User: What is the target, and where does the binder sit on it?

Expert: It is a bacterial thioredoxin domain-containing protein, possibly just one domain of it. The site takes in the N-terminus and the strand that follows, a second strand, and a cysteine-bearing loop leading into a helix.

User: The target sequence is: MIKEITNTDYKETIAATPAGVCIVFKELCPHCKNMEKVLEKFGQLMPAAVLLGLDIQKNPDAAKALGAERAPTVCVIKDGAVRRTKTGLMNPKELLALYQMG

My starting binder is this nanobody: QVQLVESGGGLVQPGGSLRLSCAASGFSSFFRSTGWYRQAPGKQRELVARFTNTGRIEYADSVKGRFTISGDNAKNTVYLQMNSLKPEDTAVYYCNAIFSPIYDRRKLYDYWGQGTQVTVSS

What are your answers based on?

Expert: Every structure and outcome here is computed, and none rests on a binding measurement. Residues are numbered sequentially along each chain, not by an antibody scheme.

User: Would S29Y in CDR1, with F99G and I102W in CDR3, likely compromise the binder's hold?

Expert: Yes, it is predicted to be far weaker. The binder's S29 hydrogen bonds to target E36 and pairs backbones with I2, while its F99 grazes M1 and its I102 nestles against I23, F25 and E36. The mutant has no reliable pose. Tyrosine and tryptophan may be too bulky, but no single mutation can be blamed.

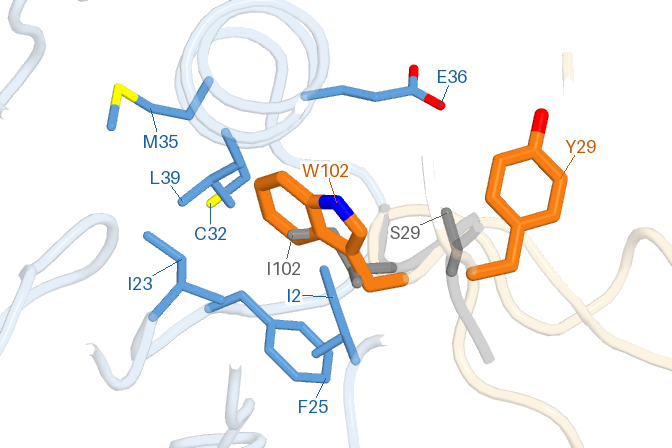
Binder mutations I102W and S29Y near target I2, F25 and E36, with old side chains gray, new ones orange and target residues blue. Only one of the repeated predictions is pictured each time, with dashes for its possible hydrogen bonds; the text counts only contacts that most of the models share.

User: Is the S28T, Y103E mutant worth synthesizing if I go by predicted affinity?

Expert: No, it is predicted to bind worse than the starting design. The binder's S28 hydrogen bonds to the backbone of target M1 and I2. Its Y103 pairs backbones with target L28 and lies against C32 and K33. The mutant's placement is uncertain, though trading that ring for a charge on an already acidic site could be costly.

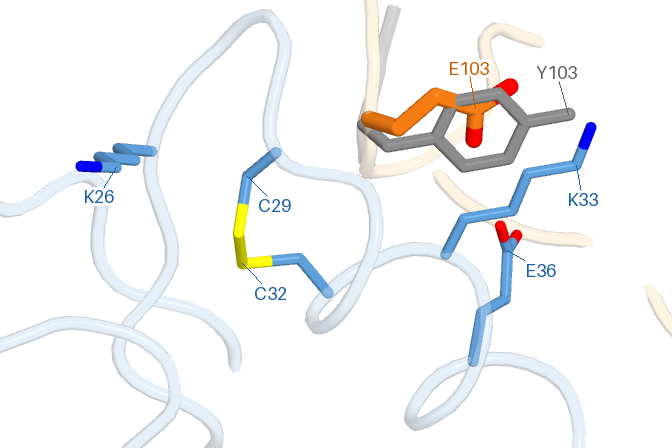
Binder mutation Y103E beside target C29, C32 and K33.

User: Do you think S28V with P101L pushes predicted affinity up or down?

Expert: Down, by prediction. Valine lacks the hydroxyl that binder S28 offers to target M1. The binder's P101 only brushes target E36, but may help shape CDR3. With no trustworthy pose for the mutant, both explanations are tentative.

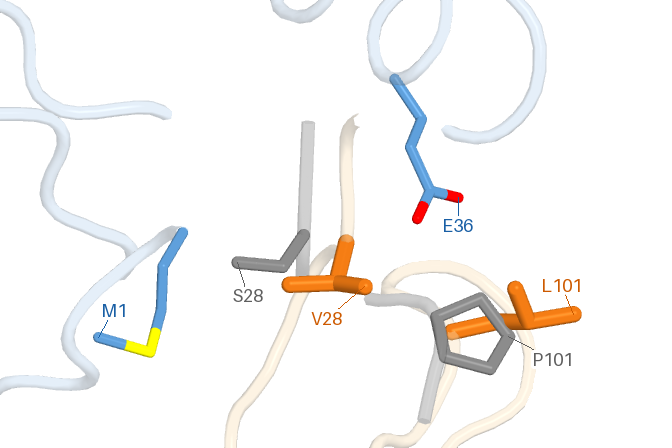
Binder mutations S28V and P101L near target M1 and E36.

User: Would the binder be expected to bind better or worse after F30L?

Expert: Better, the models suggest. In CDR1, F30 touches target I2, E4 and F25. Leucine keeps the hydrophobic partners I2 and F25 and leaves E4, which now forms a salt bridge with binder R32. The smaller side chain may make room for that pairing. Binder I102 also replaces Y103 against target C32, and binder K107 no longer sits near the like-charged K33, although binder Q1 loses its hydrogen bond to E40. This becomes the best design so far.

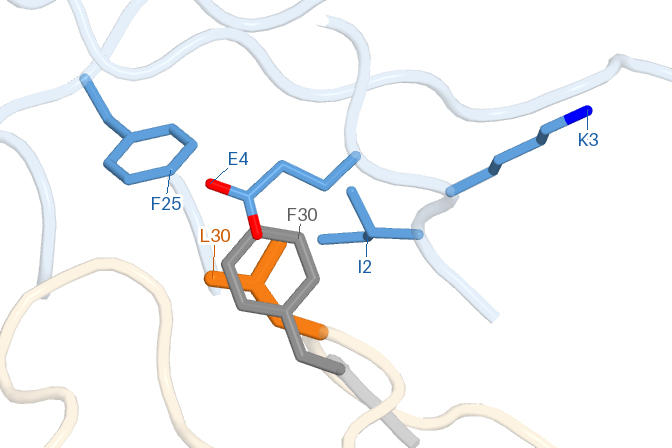
Binder mutation F30L among target I2, E4 and F25.

User: With S28M, R105S and K107D added, is it predicted to be a worse binder than the best design so far?

Expert: Yes, its predicted binding is far worse. The binder gives up the S28 hydroxyl and the R105 salt bridges to target E4, E27 and D55, while K107 has no steady contact to lose. No dependable pose emerges. CDR3 becomes more negative beside an acidic patch, which may hurt, but the three effects cannot be separated.

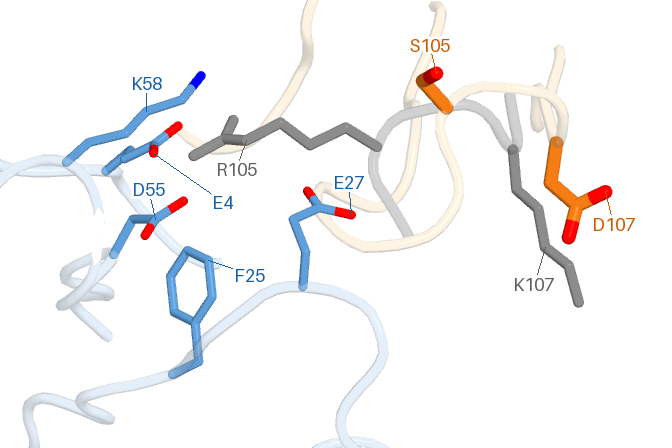
Binder mutations R105S and K107D, laid onto the earlier design's pose, near target E4, E27 and D55.

User: Would S28L with L30I likely loosen the hold?

Expert: Unlikely; it is expected to stay about the same. Leucine at binder position 28 swaps the serine's hydrogen bond for backbone pairing with target M1 and I2 and side-chain contact with M1. Binder I30 keeps target I2 and F25 and adds E4, while binder F27 loses L51. These trades seem to cancel, so the F30L design stays.

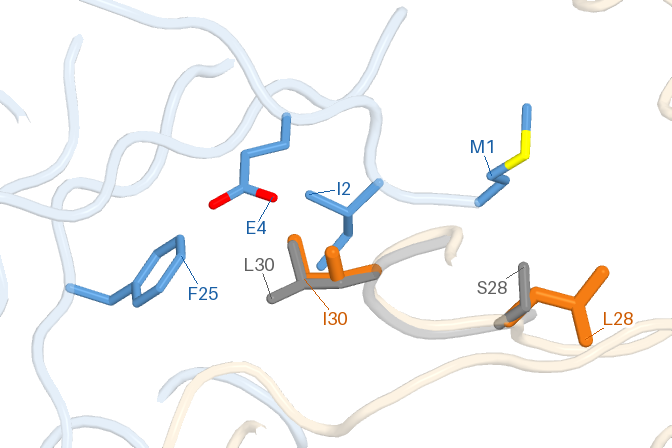
Binder mutations L30I and S28L with target M1, I2, E4 and F25.

User: Is R105Y worth making, judging by its predicted binding?

Expert: Probably not; predicted binding looks unchanged. Tyrosine merely rests against target E27, giving up the arginine's salt bridges but also its closeness to the positive K58. Binder Y103 regains target C32, and binder S28 loses its bond to M1. Those salt bridges apparently bring little net benefit. The best design so far keeps its arginine.

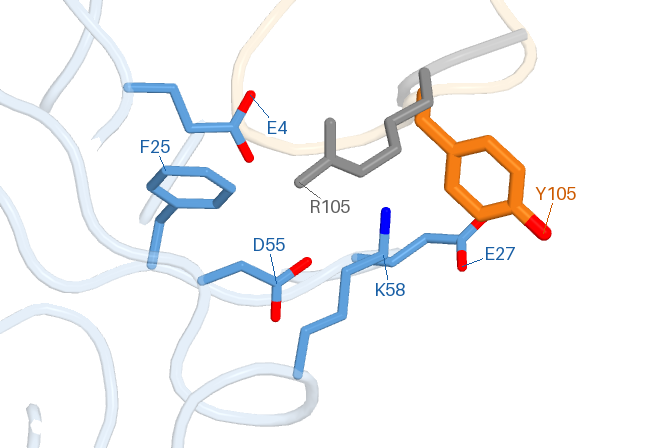
Binder mutation R105Y near target E4, E27, D55 and K58.

User: I'd welcome your opinion on which way P101I, Y103S and D104W together move the computed affinity.

Expert: Sharply down, according to the prediction. The binder loses the rigid P101 and the Y103 ring that lies against target K33. Replacing D104 removes an acid near target E27, but any relief is not enough. The mutant cannot be placed with confidence, perhaps because three close changes reshape CDR3.

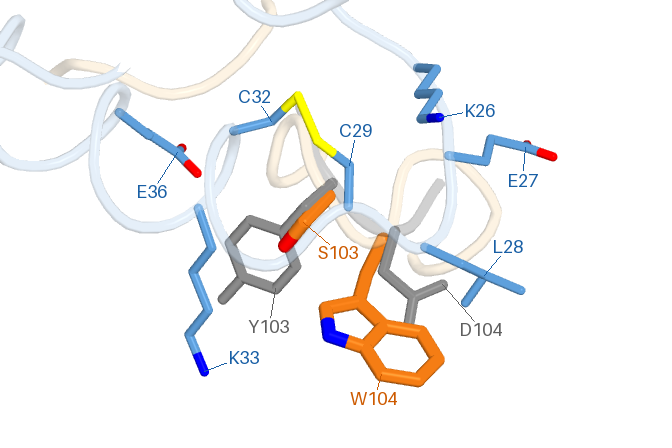
Binder mutations Y103S and D104W near target E27, L28 and K33.

User: Would modelled binding be better or worse after S29L alone?

Expert: Much worse, the prediction says, and no convincing pose is found. Binder S29 pairs backbones with target I2 and hydrogen bonds to E36. Leucine cannot make that side-chain bond, which plausibly helps anchor CDR1 in this design.

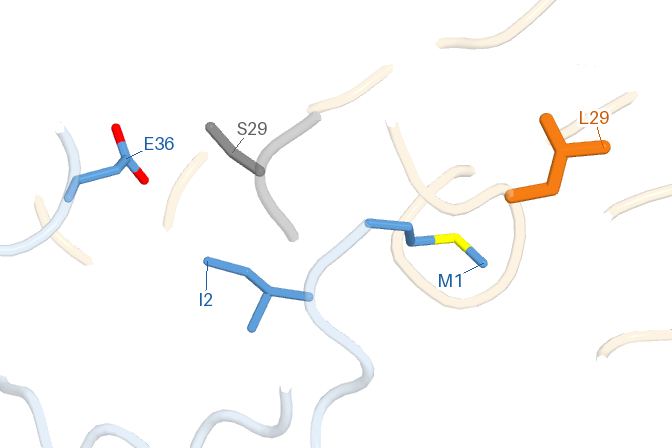
Binder mutation S29L, laid onto the earlier design's pose, near target M1, I2 and E36.

User: Are F27R, S28A and F31I predicted to make a worse binder than the best design so far?

Expert: No, it is expected to bind better. Binder F27 lies among target I2, E36, L39, E40 and L51, whereas R27 pairs backbones with M1. Binder A28 takes over I2, L39 and E40 in place of the serine's bond to M1. Binder I31 keeps the phenylalanine's contact with M1 and adds side-chain contact and backbone pairing with I2. Framework A24 and N76 also reach target M1, and binder S29 lets go of E36.

CDR1 appears to reseat itself around the target's N-terminus, so the credit is shared. All three mutations join F30L in the best design so far.

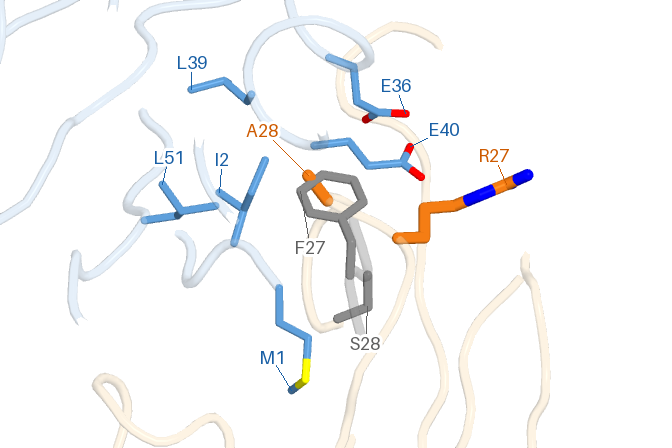
Binder mutations F27R and S28A with target M1, I2, E36, L39 and E40.

User: Would R27F with D104G likely compromise the hold?

Expert: Yes, severely in the models. Phenylalanine only skims target E40, without the backbone pairing that binder R27 has with M1. Binder A28 loses target I2 and L39, and I31 loses its side-chain contact with I2. Glycine removes the charge clash with target E27, and binder Y103 gains C32 and E36, without making up the difference. An unseated CDR1 is a plausible cause, though a floppier CDR3 may contribute.

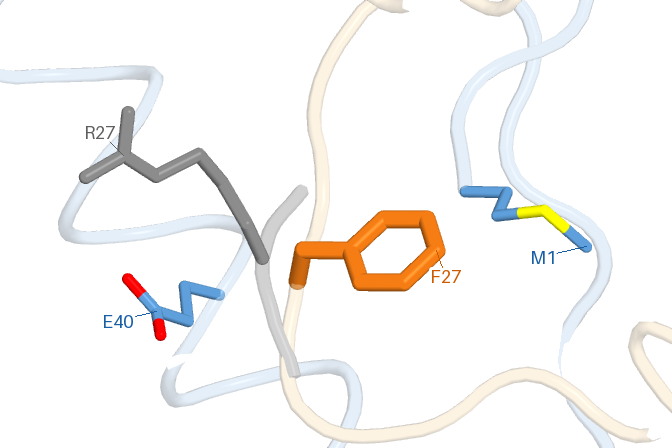
Binder mutation R27F near target M1 and E40.

User: Is the F99Y mutant worth synthesizing?

Expert: Probably not; computed affinity is similar. Either ring at binder position 99 rests against target M1, so the hydroxyl seems merely tolerated. Binder V2 and N76 gain a contact and a hydrogen bond with M1, respectively, while binder I102 loses I23. The mutation is not kept.

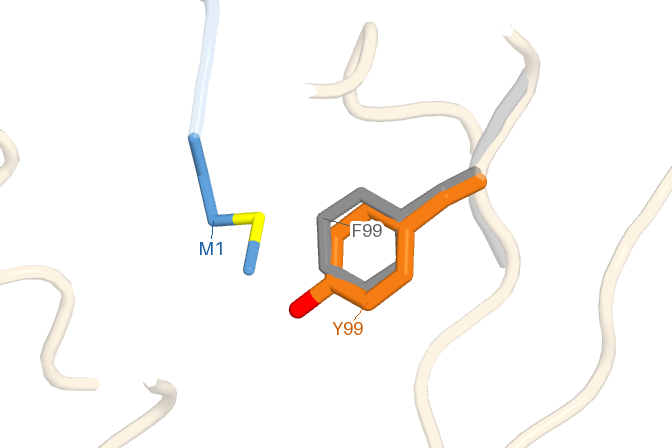
Binder mutation F99Y beside target M1.

User: In your opinion, does S29L with R105S push predicted affinity up or down?

Expert: Up, as modelled. Binder L29 keeps the serine's backbone pairing with target I2. Binder S105 gives up the salt bridges, escapes the like charge of target K58, and hydrogen bonds to E27 through both backbone and side chain. Binder V2 now touches target M1, N76 hydrogen bonds to its backbone and Y103 regains C32, while I102 loses I23 and its bond to E36.

Both mutations appear in earlier mutants predicted to be weaker. Leucine may be acceptable now because the reseated S29 has no bond to target E36 left to lose, and R105S now comes without S28M and K107D. Neither can be credited alone, and both enter the best design so far.

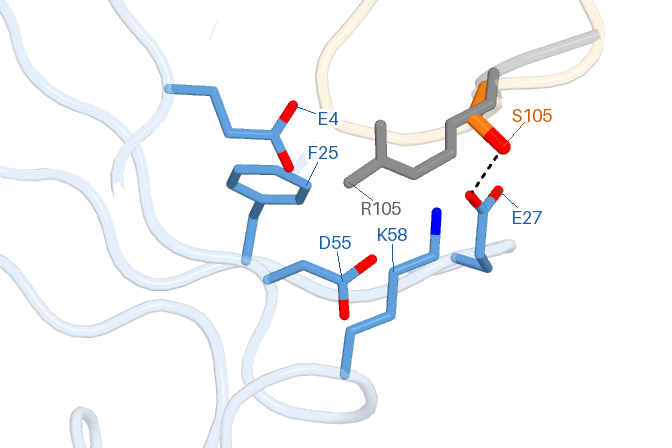
Binder mutation R105S near target E4, E27, D55 and K58.

User: Would it be expected to bind better or worse after S105G?

Expert: Neither, it should be similar by prediction. Glycine loses the serine's side-chain bond to target E27 but keeps the backbone one, and binder N76 gains contact with M1. The hydroxyl therefore seems dispensable, though the serine stays.

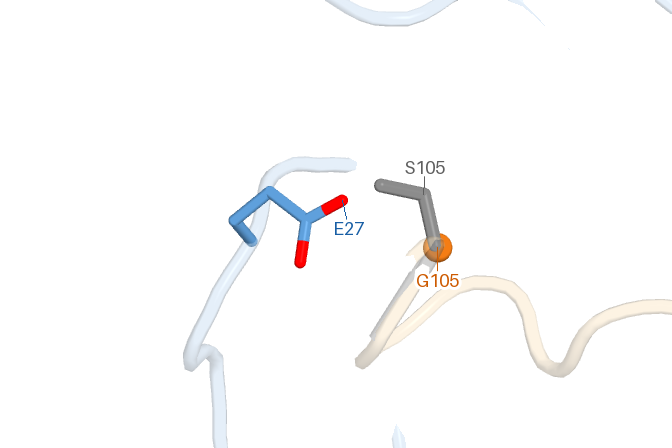
Binder mutation S105G beside target E27.

User: Is the G26P mutant expected to be a worse binder than the best design so far?

Expert: Yes, predicted to be far worse. Binder G26 hardly reaches target E40, and proline presses against it. Binder R27 gains hydrogen bonds with target M1, E40 and G43, but loses a salt bridge to E36 that it makes in the best design so far. Binder A28 also loses target I2, and V2 loses M1. Proline probably forbids a backbone shape that CDR1 needs.

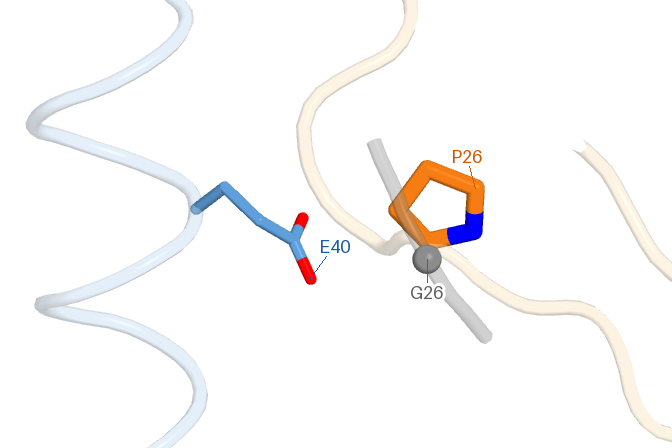
Binder mutation G26P beside target E40.

User: Would N53F in CDR2 likely weaken the hold?

Expert: Unlikely; the modelled hold is about the same. Binder N53 is at the fringe, just grazing target E4, and phenylalanine finds no lasting partner. Other contacts are unchanged, and the mutation is left out.

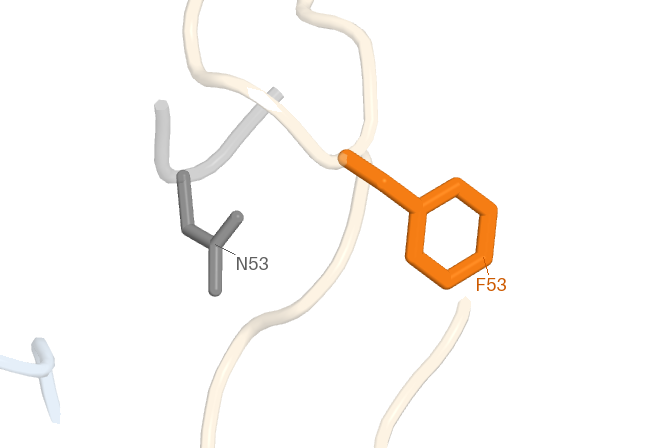
Binder mutation N53F, with the old binder laid onto the new pose and no target residue close enough to draw.

User: Is a mutant with I31V, F99M and Y103L worth making?

Expert: No, it is predicted to bind far worse. Binder V31 keeps target M1 and the backbone pairing with I2, but its shorter side chain no longer reaches I2. Binder M99 still touches M1. Binder L103 keeps target C32 and K33 but loses the tyrosine's backbone pairing with L28. Binder R27 also loses its salt bridge, and I102 shifts from target C32 to E36. Both loops seem to fit less well, with no single mutation shown to be responsible.

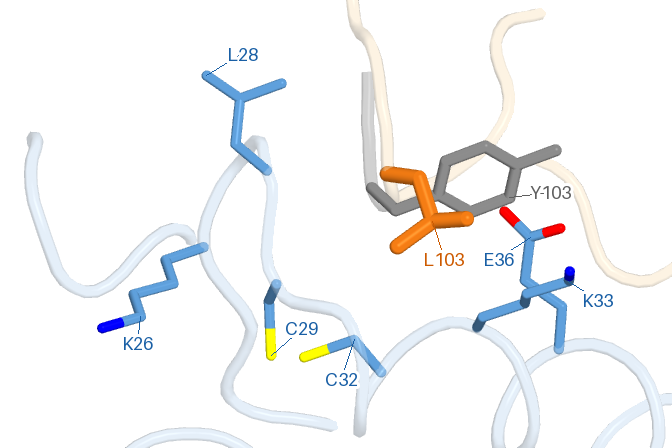
Binder mutation Y103L near target L28, C32 and K33.

User: Which design is best overall?

Expert: The one carrying F27R, S28A, S29L, F30L, F31I and R105S. It is predicted to bind far better than the starting design, with a confidently modelled interface.

Its sequence is: QVQLVESGGGLVQPGGSLRLSCAASGRALLIRSTGWYRQAPGKQRELVARFTNTGRIEYADSVKGRFTISGDNAKNTVYLQMNSLKPEDTAVYYCNAIFSPIYDSRKLYDYWGQGTQVTVSS

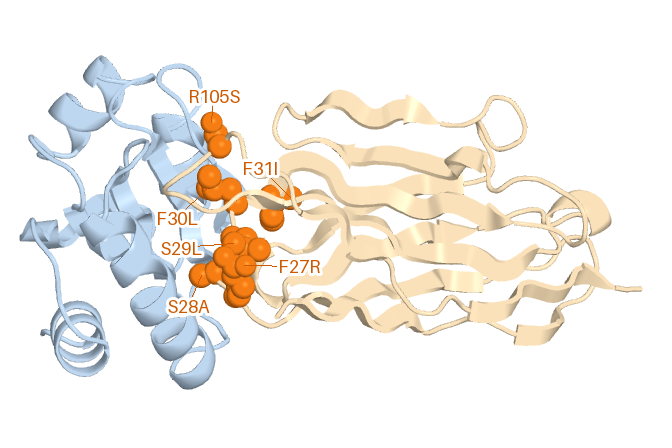
The final complex, with the target pale blue, the binder pale orange and side chains that differ from the start as orange spheres.

User: What does this target want from a binder?

Expert: The predictions favor a CDR1 fitted closely to the target's N-terminus. Binder positions 29 and 31 pair backbones with target I2. A small A28 meets I2, L39 and E40, and the aliphatic L30 and I31 cover I2, F25 and M1. Arginines at binder positions 27 and 32 answer the target's E36 and E4, while framework residues and a ring at 99 surround M1.

In CDR3, they favor a hydrophobic I102 against target F25 and C32, and Y103 paired with the backbone of L28. Every mutant replacing that tyrosine is predicted weaker, though each carries other mutations too. Binder position 105 can be small and uncharged, bonding to target E27 through its backbone, and position 53 appears to matter little.

They argue against proline at binder position 26, and against removing the S29 hydroxyl while it still bonds to target E36. Less certainly, since these changes come in groups, they disfavor tryptophan at 102, replacing P101, and restoring phenylalanine at 27 once CDR1 has reseated.